The target is an acyl dehydratase from Chloroflexota.

Target sequence: MCETMLGSLPALTMKITEQQLYDYADVSQDTNPLHLDKEFAETTTFGDRIAHGMLTLSLIYEMMTSQFGLDWIESGSLKVRFKGPAYIGDVIESYGKVEKWHEERNRRFIECSVGIINGRDNQEIITGTAKLQIDLLAASLNN

Starting binder sequence: QDIKEEWKEAVRENGSGETIRIAAKYFAAYLKQHGEIVEEEDEDEDEDDEEVVLDNKTFKATVTARAIF

Here is the predicted structure of the unmutated complex.
């Protein structure tokens, strides 16, 4: 019951593909040519198309959902900063750690540090904090 | 709210790749409907970091800097 509450979250990886960018643009209606038009993107300081920031952020959501399930979906909050790009062909990796938690009545409040590292250059492209609550009474009744 | 229920169903089915697609869909729809972009009036040109705050419970999102990402 002890140290496992302060452990690392399961890291996930995702390879950025051109198809992912088209799919995300369709769903989000974010058709900024920076993400979709190679010739346009080549004229920018990025030099090539980059993944939408919110697409890369979704890997953190997947990591949190994998670890915390419905509690993350119901109560989670996230505060992040975007630090750099992910290009097509890059493999990005999430990381996270439960930093602290406390209990109050029938709820456990959990705070995690989270982020994403781009394997191309080992730079953090997202850093931040994720918080959630576990309803201990509902969890015992539904598990 | 349909998207939140779709996400819950994907979790129940253990589809991790499916969950990523649903998360992207969730973000897109939510920001379109409930996103808020907060601009600083003092024009802090030296800070380029984009900060995003997301709250699953309220389905609210706040973007505090103009992101290109």
């Amino acid at each position: 019951m002890c140290e496992t509450m302060l452990g690392s979250l399961p890291a996930l990886t995702m390879k950025i593909t051109e198809q992912q960018l088209y799919d995300y643009a369709d769903v989000s209606q974010d058709t900024n040519p920076l993400h979709l038009d190679k010739e346009f993107a080549e004229t920018t300081t990025f030099g090539d198309r980059i993944a939408h920031g919110m697409l890369t952020l979704s890997l953190i959501y997947e990591m949190m959902t994998s670890q915390f399930g419905l509690d993350w979906i119901e109560s989670g909050s996230l505060k992040v900063r975007f630090k750099g790009p992910a290009y097509i062909g890059d493999v990005i990796e999430s990381y996270g750690k439960v930093e602290k938690w406390h209990e109050e009545r029938n709820r456990r409040f959990i705070e995690c540090s989270v982020g994403i590292i781009n394997g191309r250059d080992n730079q953090e492209i997202i850093t931040g904090t994720a918080k959630l609550q576990i309803d201990l009474l509902a969890a015992s009744l539904n598990n | 709210q349909d998207i939140k229920e779709e996400w819950k169903e994907a979790v129940r089915e253990n589809g991790s790749g499916e969950t990523i697609r649903i998360a992207a869909k969730y973000f897109a729809a939510y920001l379109k409907q409930h996103g808020e972009i907060v601009e600083e009036e003092d024009e802090d040109e030296d800070e380029d970091d984009e900060e995003v705050v997301l709250d699953n419970k309220t389905f609210k999102a706040t973007v505090t800097a103009r992101a290109i990402f």

All structures and effects described here were predicted by modelling, and none was tested experimentally.

With the starting binder as the template, the mutant Leu31Met + Asn56Ile ranked lower. Binder Leu31 had rested against target Met54, while Asn56, in a loop, had hydrogen-bonded to target Tyr61 and the backbones of Trp72 and Gly76. Isoleucine has no side-chain hydrogen bonds to offer, but the mutant could not be placed reliably, and either swap may have been responsible.

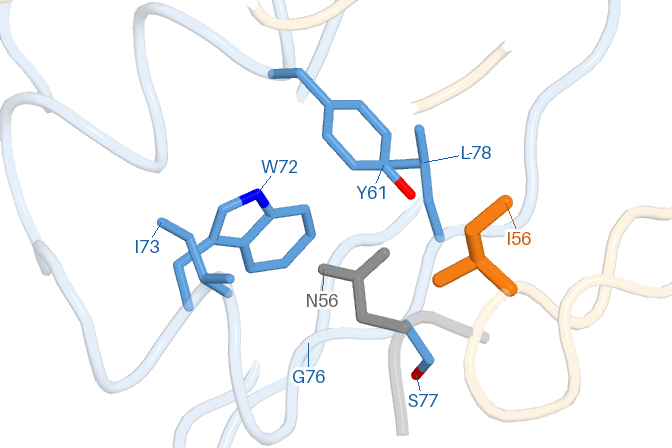
Asn56Ile overlaid on the template's pose near target Tyr61, Trp72 and Gly76, with the old side chain gray, the new one orange and target residues blue. The close-ups each come from a single predicted structure, whose polar contacts are dashed; the text goes by what most predictions agree on, which may be fewer bonds.

Lys8Phe + Val52Thr was predicted to impair binding and gave no dependable pose. Phenylalanine could not reproduce the salt bridge from Lys8, in the binder's first helix, to target Glu74. Threonine put a hydroxyl where Val52, in the binder's second strand, had met the nonpolar ring of target Phe82.

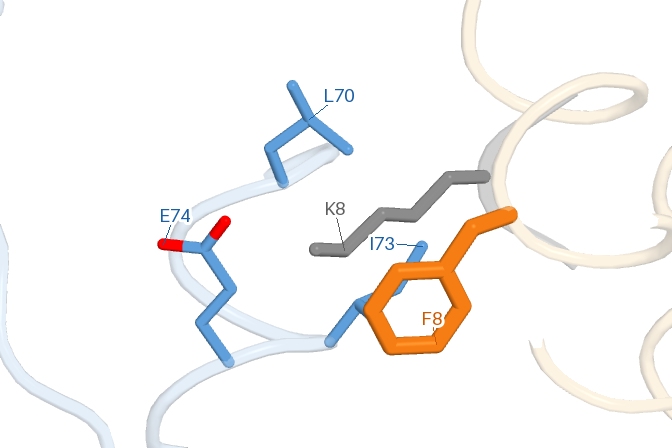
Lys8Phe beside target Leu70, Ile73 and Glu74.

Phe27Ile + Glu50Asn was predicted to be neutral, and the template stayed. In the binder's second helix, isoleucine kept the contacts with target Met54, Ser58 and Tyr61 but lost Leu57, suggesting that an aromatic ring was dispensable. Binder Asn50 retained the backbone pairing with target Phe82 and added packing and a side-chain hydrogen bond there.

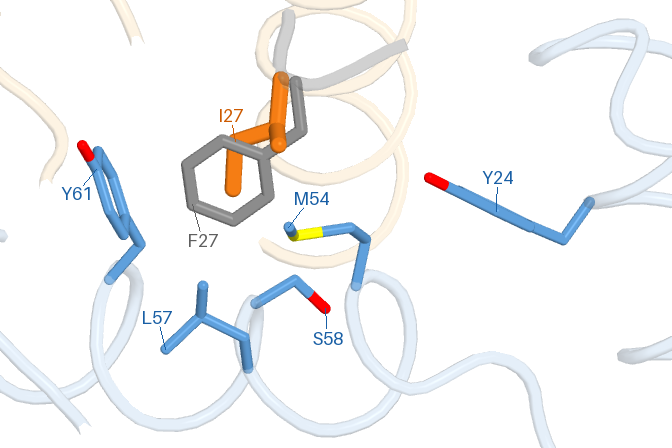
Phe27Ile among target Met54, Leu57, Ser58 and Tyr61.

The mutant Glu51Leu + Asp55Glu ranked lower, its placement uncertain. Binder Glu51 had formed salt bridges with Lys79 and Arg81 on a target strand, whereas Asp55 had only grazed target Gly76 and Ser77. Removing an acid from between these positive charges was a plausible cause, though not an isolated one.

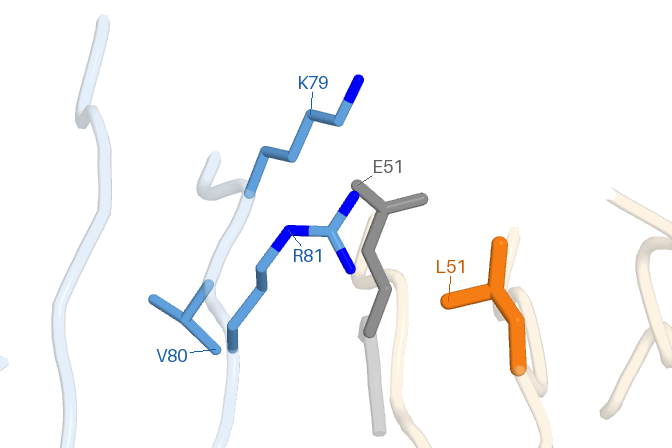
Glu51Leu overlaid on the template's pose beside target Lys79 and Arg81.

Leu54Ile + Asn56Pro was predicted to be deleterious, and no clear pose emerged. Binder Leu54 had lain against target Tyr61 and Leu78, pairing its backbone with the latter. Isoleucine preserved that nonpolar character, but proline lacks both the side-chain amide and the backbone NH of asparagine, making it the likelier culprit.

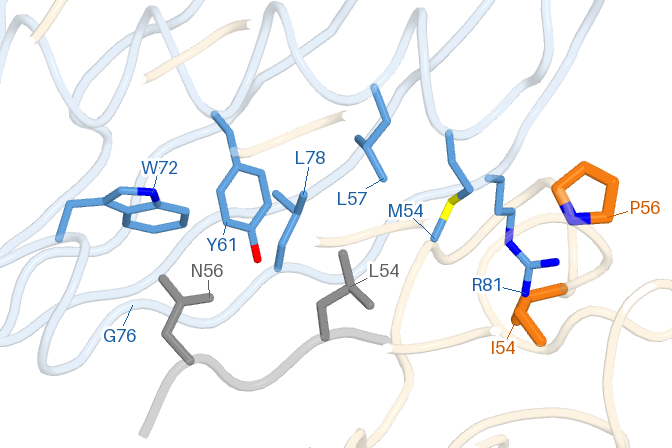
Asn56Pro and Leu54Ile overlaid on the template's pose near target Tyr61, Gly76 and Leu78.

Ile20Val + Leu54Ile left the ranking about the same and was not adopted. In the binder's second helix, Val20 touched target Thr65 instead of Met14 and Glu62. Binder Ile54 lost its packing on target Leu78 but kept the backbone pairing and the Tyr61 contact. This tolerance reinforced the suspicion of proline in the preceding mutant.

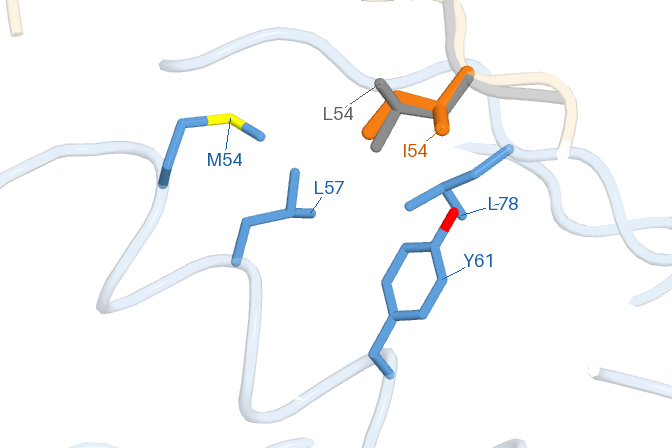
Leu54Ile beside target Tyr61 and Leu78.

The prediction for Val52Ala + Ile68Val was harmful, with no trustworthy pose. Binder Val52 had paired with the backbone of target Val80 and covered Phe82, while Ile68 had merely brushed target Leu34, His35 and Phe46. Alanine offers less surface and favors strands less than valine, so it may have fitted this site poorly.

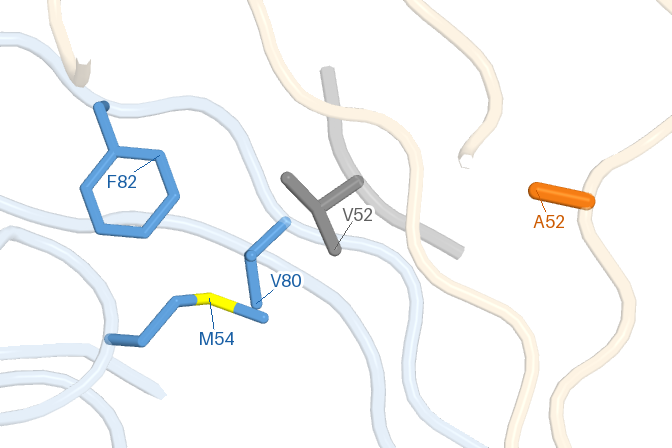
Val52Ala overlaid on the template's pose near target Val80 and Phe82.

Asp55Thr + Asn56Pro ranked below the template and could not be positioned with confidence. Binder Asp55 had little contact to lose. Proline again removed the groups that had linked binder Asn56 to target Tyr61, Trp72 and Gly76, and it may also have distorted the strand's exit.

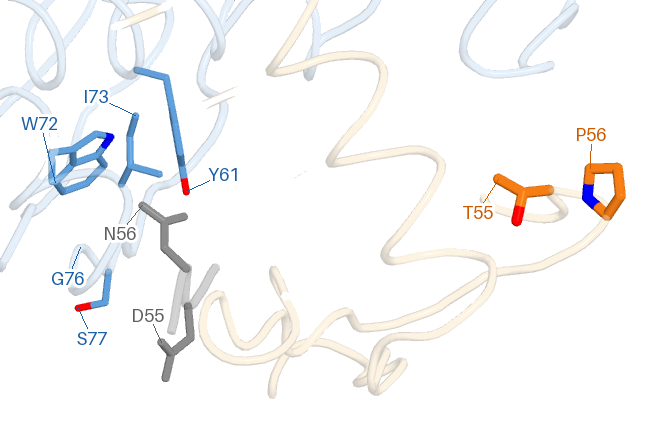
Asn56Pro and Asp55Thr overlaid on the template's pose near target Tyr61, Trp72 and Gly76.

Thr19Glu + Lys25Ile was predicted to be harmless but brought no gain, so the template was kept. In the binder's second helix, Glu19 lost the contact threonine had made with target Glu62, as might be expected of like charges. Binder Ile25 met target Tyr24 and Leu55 instead of Val27, and these changes may have offset each other.

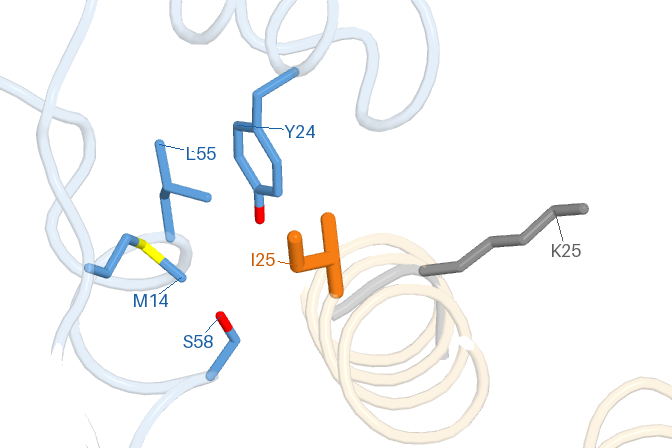
Lys25Ile near target Tyr24 and Leu55, with the old binder overlaid on the new pose.

For Arg12Ser + Leu54Glu, predicted binding was impaired and the pose was unresolved. Binder Arg12 had scarcely reached target Leu70. Glutamate at 54, unlike the tolerated isoleucine, would bring a charge against target Tyr61 and Leu78, probably at the cost of shedding its bound water.

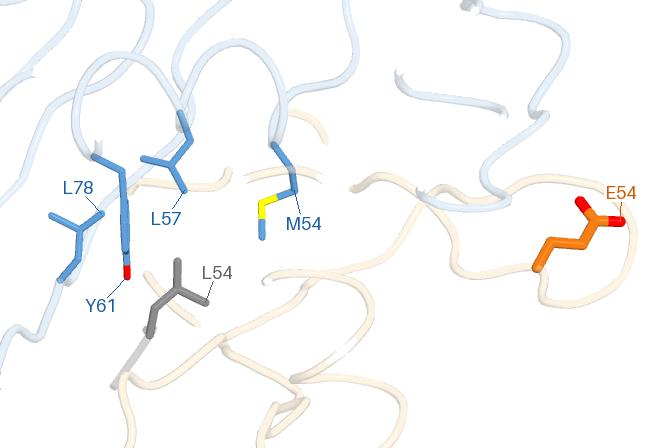
Leu54Glu overlaid on the template's pose near target Tyr61 and Leu78.

Val52Ile + Asp55Ser ranked lower, without a reliable pose. Isoleucine added only a methylene beside target Phe82, and binder Asp55 had been peripheral, so the contacts offered little explanation. Smaller, polar and larger replacements of Val52 had now all accompanied a decline, though never alone.

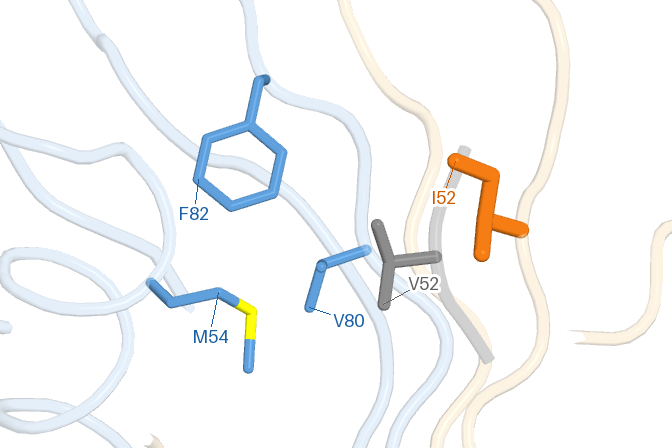
Val52Ile beside target Met54, Val80 and Phe82.

Trp7Leu + Phe69Gln was predicted to have little effect and was not carried forward. Binder Trp7 had packed against target Tyr61 and Ile73, but leucine only skimmed Ile73. At the binder's C-terminus, glutamine gave up the patch that Phe69 had occupied around target Phe46, Ile50, Phe82 and Pro85. A salt bridge appeared between binder Glu47 and target Arg81, but whether it compensated was unclear.

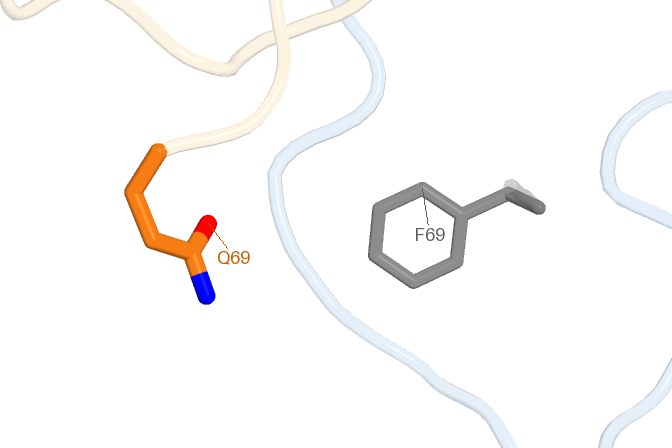
Phe69Gln, with the old binder overlaid on the new pose and no target residue close enough to draw.

Ala28Leu + Glu50Gln ranked far higher and became the template. In the binder's second helix, Ala28 had touched target Tyr24, Val27 and Ser28, whereas leucine settled against Met54, Leu57, Ser58 and Tyr61. Binder Trp7 also gained packing on target Thr65 and Trp72, and a hydrogen bond to Thr65. Gln50 preserved the backbone pairing with target Phe82. Better filling of a largely nonpolar site by leucine was the likely explanation, although the swaps were not separated.

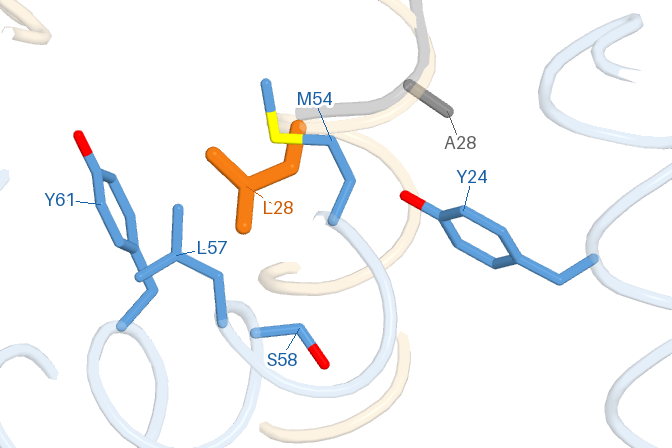
Ala28Leu among target Met54, Leu57, Ser58 and Tyr61, with the old binder overlaid on the new pose.

Against this template, Val53Pro + Asp55Glu was predicted to be strongly deleterious, leaving no credible pose. Binder Val53 had leaned on target Lys79, between residues that paired with the target's backbone, while Asp55 remained marginal. Proline in mid-strand would probably disrupt the geometry of that pairing.

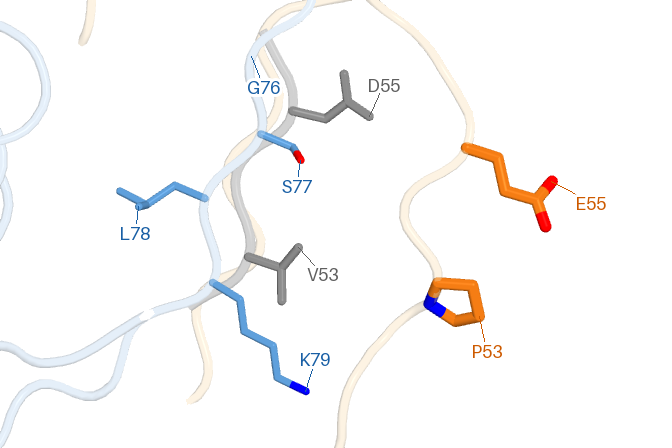
Asp55Glu and Val53Pro overlaid on the template's pose along target Gly76 to Lys79.

Gly17Leu + Asn56His ranked far lower. Yet binder Leu17 packed on target Glu62, which glycine had hardly reached, and His56 kept asparagine's hydrogen bonds while adding one to the backbone of target Ile73. Elsewhere, binder Ala24, Lys25 and Gln33 lost links to target Glu62, Tyr24 and Val27, respectively. Added bulk may have unsettled the second helix, but the contacts at the swapped sites did not explain the drop.

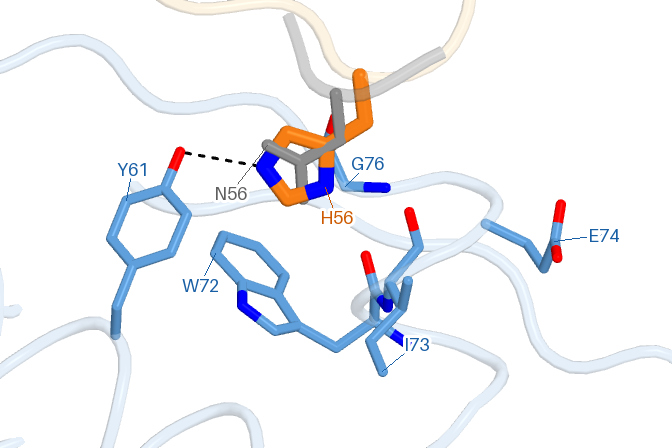
Asn56His among target Tyr61, Trp72, Ile73 and Gly76.

Val11Glu + Gly17Lys was predicted to weaken binding. In the binder's first helix, Glu11 still touched target Gly69 and Leu70 but lost Ile73, and its charge probably suited this nonpolar surface poorly. Binder Lys17, despite its complementary charge, made no more than glancing contact with target Glu62.

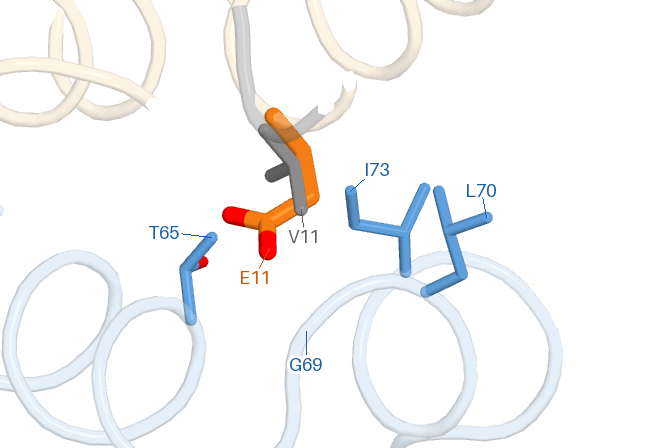
Val11Glu near target Gly69, Leu70 and Ile73.

The mutant Leu28His + Glu45Thr fell far down the ranking. Binder His28 hydrogen-bonded to the backbone of target Met54 but lost leucine's packing on Leu57 and Tyr61, and binder Trp7 lost its hold on target Thr65. Binder position 45 made no lasting contact in either form. This pointed to position 28, where a hydrogen bond apparently could not replace a good nonpolar fit.

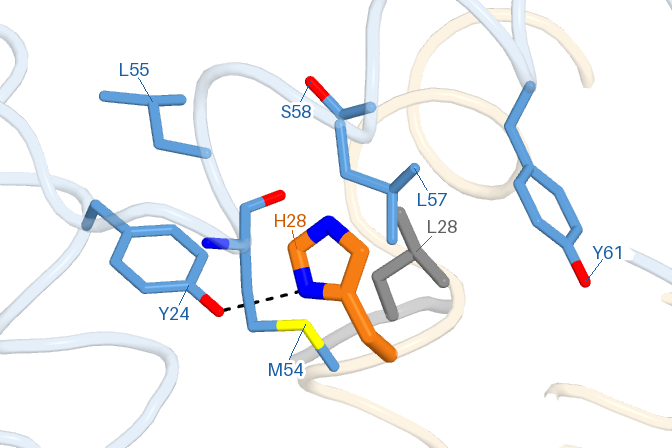
Leu28His among target Met54, Leu57, Ser58 and Tyr61.

Tyr26Lys + Lys32Gln was predicted to be beneficial and became the template. In the binder's second helix, Lys26 gave up tyrosine's contact with target Val27. Gln32 exchanged a salt bridge to target Asp30 for hydrogen bonds to both Tyr24 and Asp30, which may have suited an amide able to donate and accept. Binder Phe69 also gained packing on target Phe46 and Gly84, while Lys25 lost touch with target Tyr24. Neither swap could be credited alone.

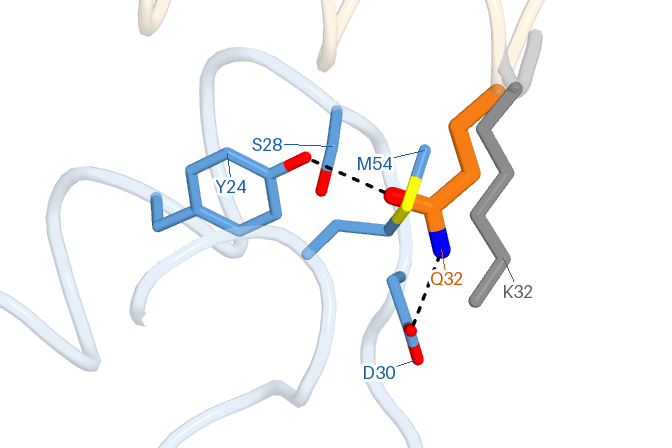
Lys32Gln beside target Tyr24 and Asp30.

The best design overall carried Tyr26Lys + Ala28Leu + Lys32Gln + Glu50Gln. It ranked far above the starting binder, with a confidently predicted interface.

Final binder sequence: QDIKEEWKEAVRENGSGETIRIAAKKFLAYLQQHGEIVEEEDEDEDEDDQEVVLDNKTFKATVTARAIF

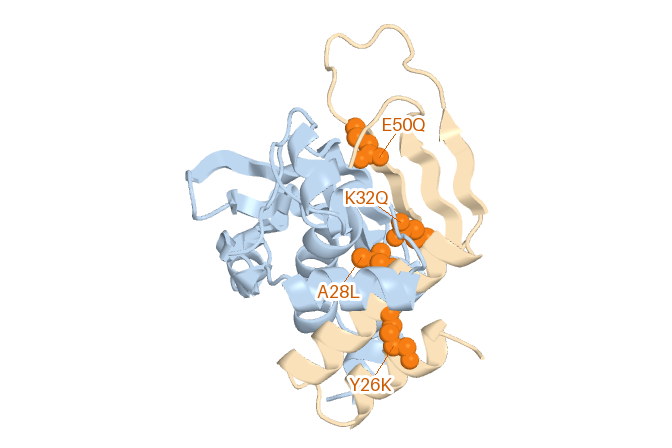
The final complex, with the target pale blue, the binder pale orange and side chains differing from the start shown as orange spheres.

The predictions favored a binder that joined strand pairing to helical packing. Binder positions 50, 52 and 54 paired with the backbones of target Phe82, Val80 and Leu78. The preferred residues there were valine at 52 and leucine or isoleucine at 54, with an acid at 51 facing target Lys79 and Arg81. Asparagine at 56 linked the strand's end to target Tyr61, Trp72 and Gly76.

On the helices, the predictions favored leucine at binder position 28 against target Met54, Leu57, Ser58 and Tyr61, and glutamine at 32 between target Tyr24 and Asp30. They also supported keeping binder Val11 against target Leu70 and Lys8 beside target Glu74. Binder Trp7, Phe27 and Phe69 made contacts but proved replaceable in the starting design.

Changes to avoid were proline at binder position 53 or 56, charge at 11 or 54, and histidine at 28. Every mutant altering Gly17 or Asp55 also ranked lower, despite their slight contacts. Because all swaps came in pairs, each of these preferences remained an inference.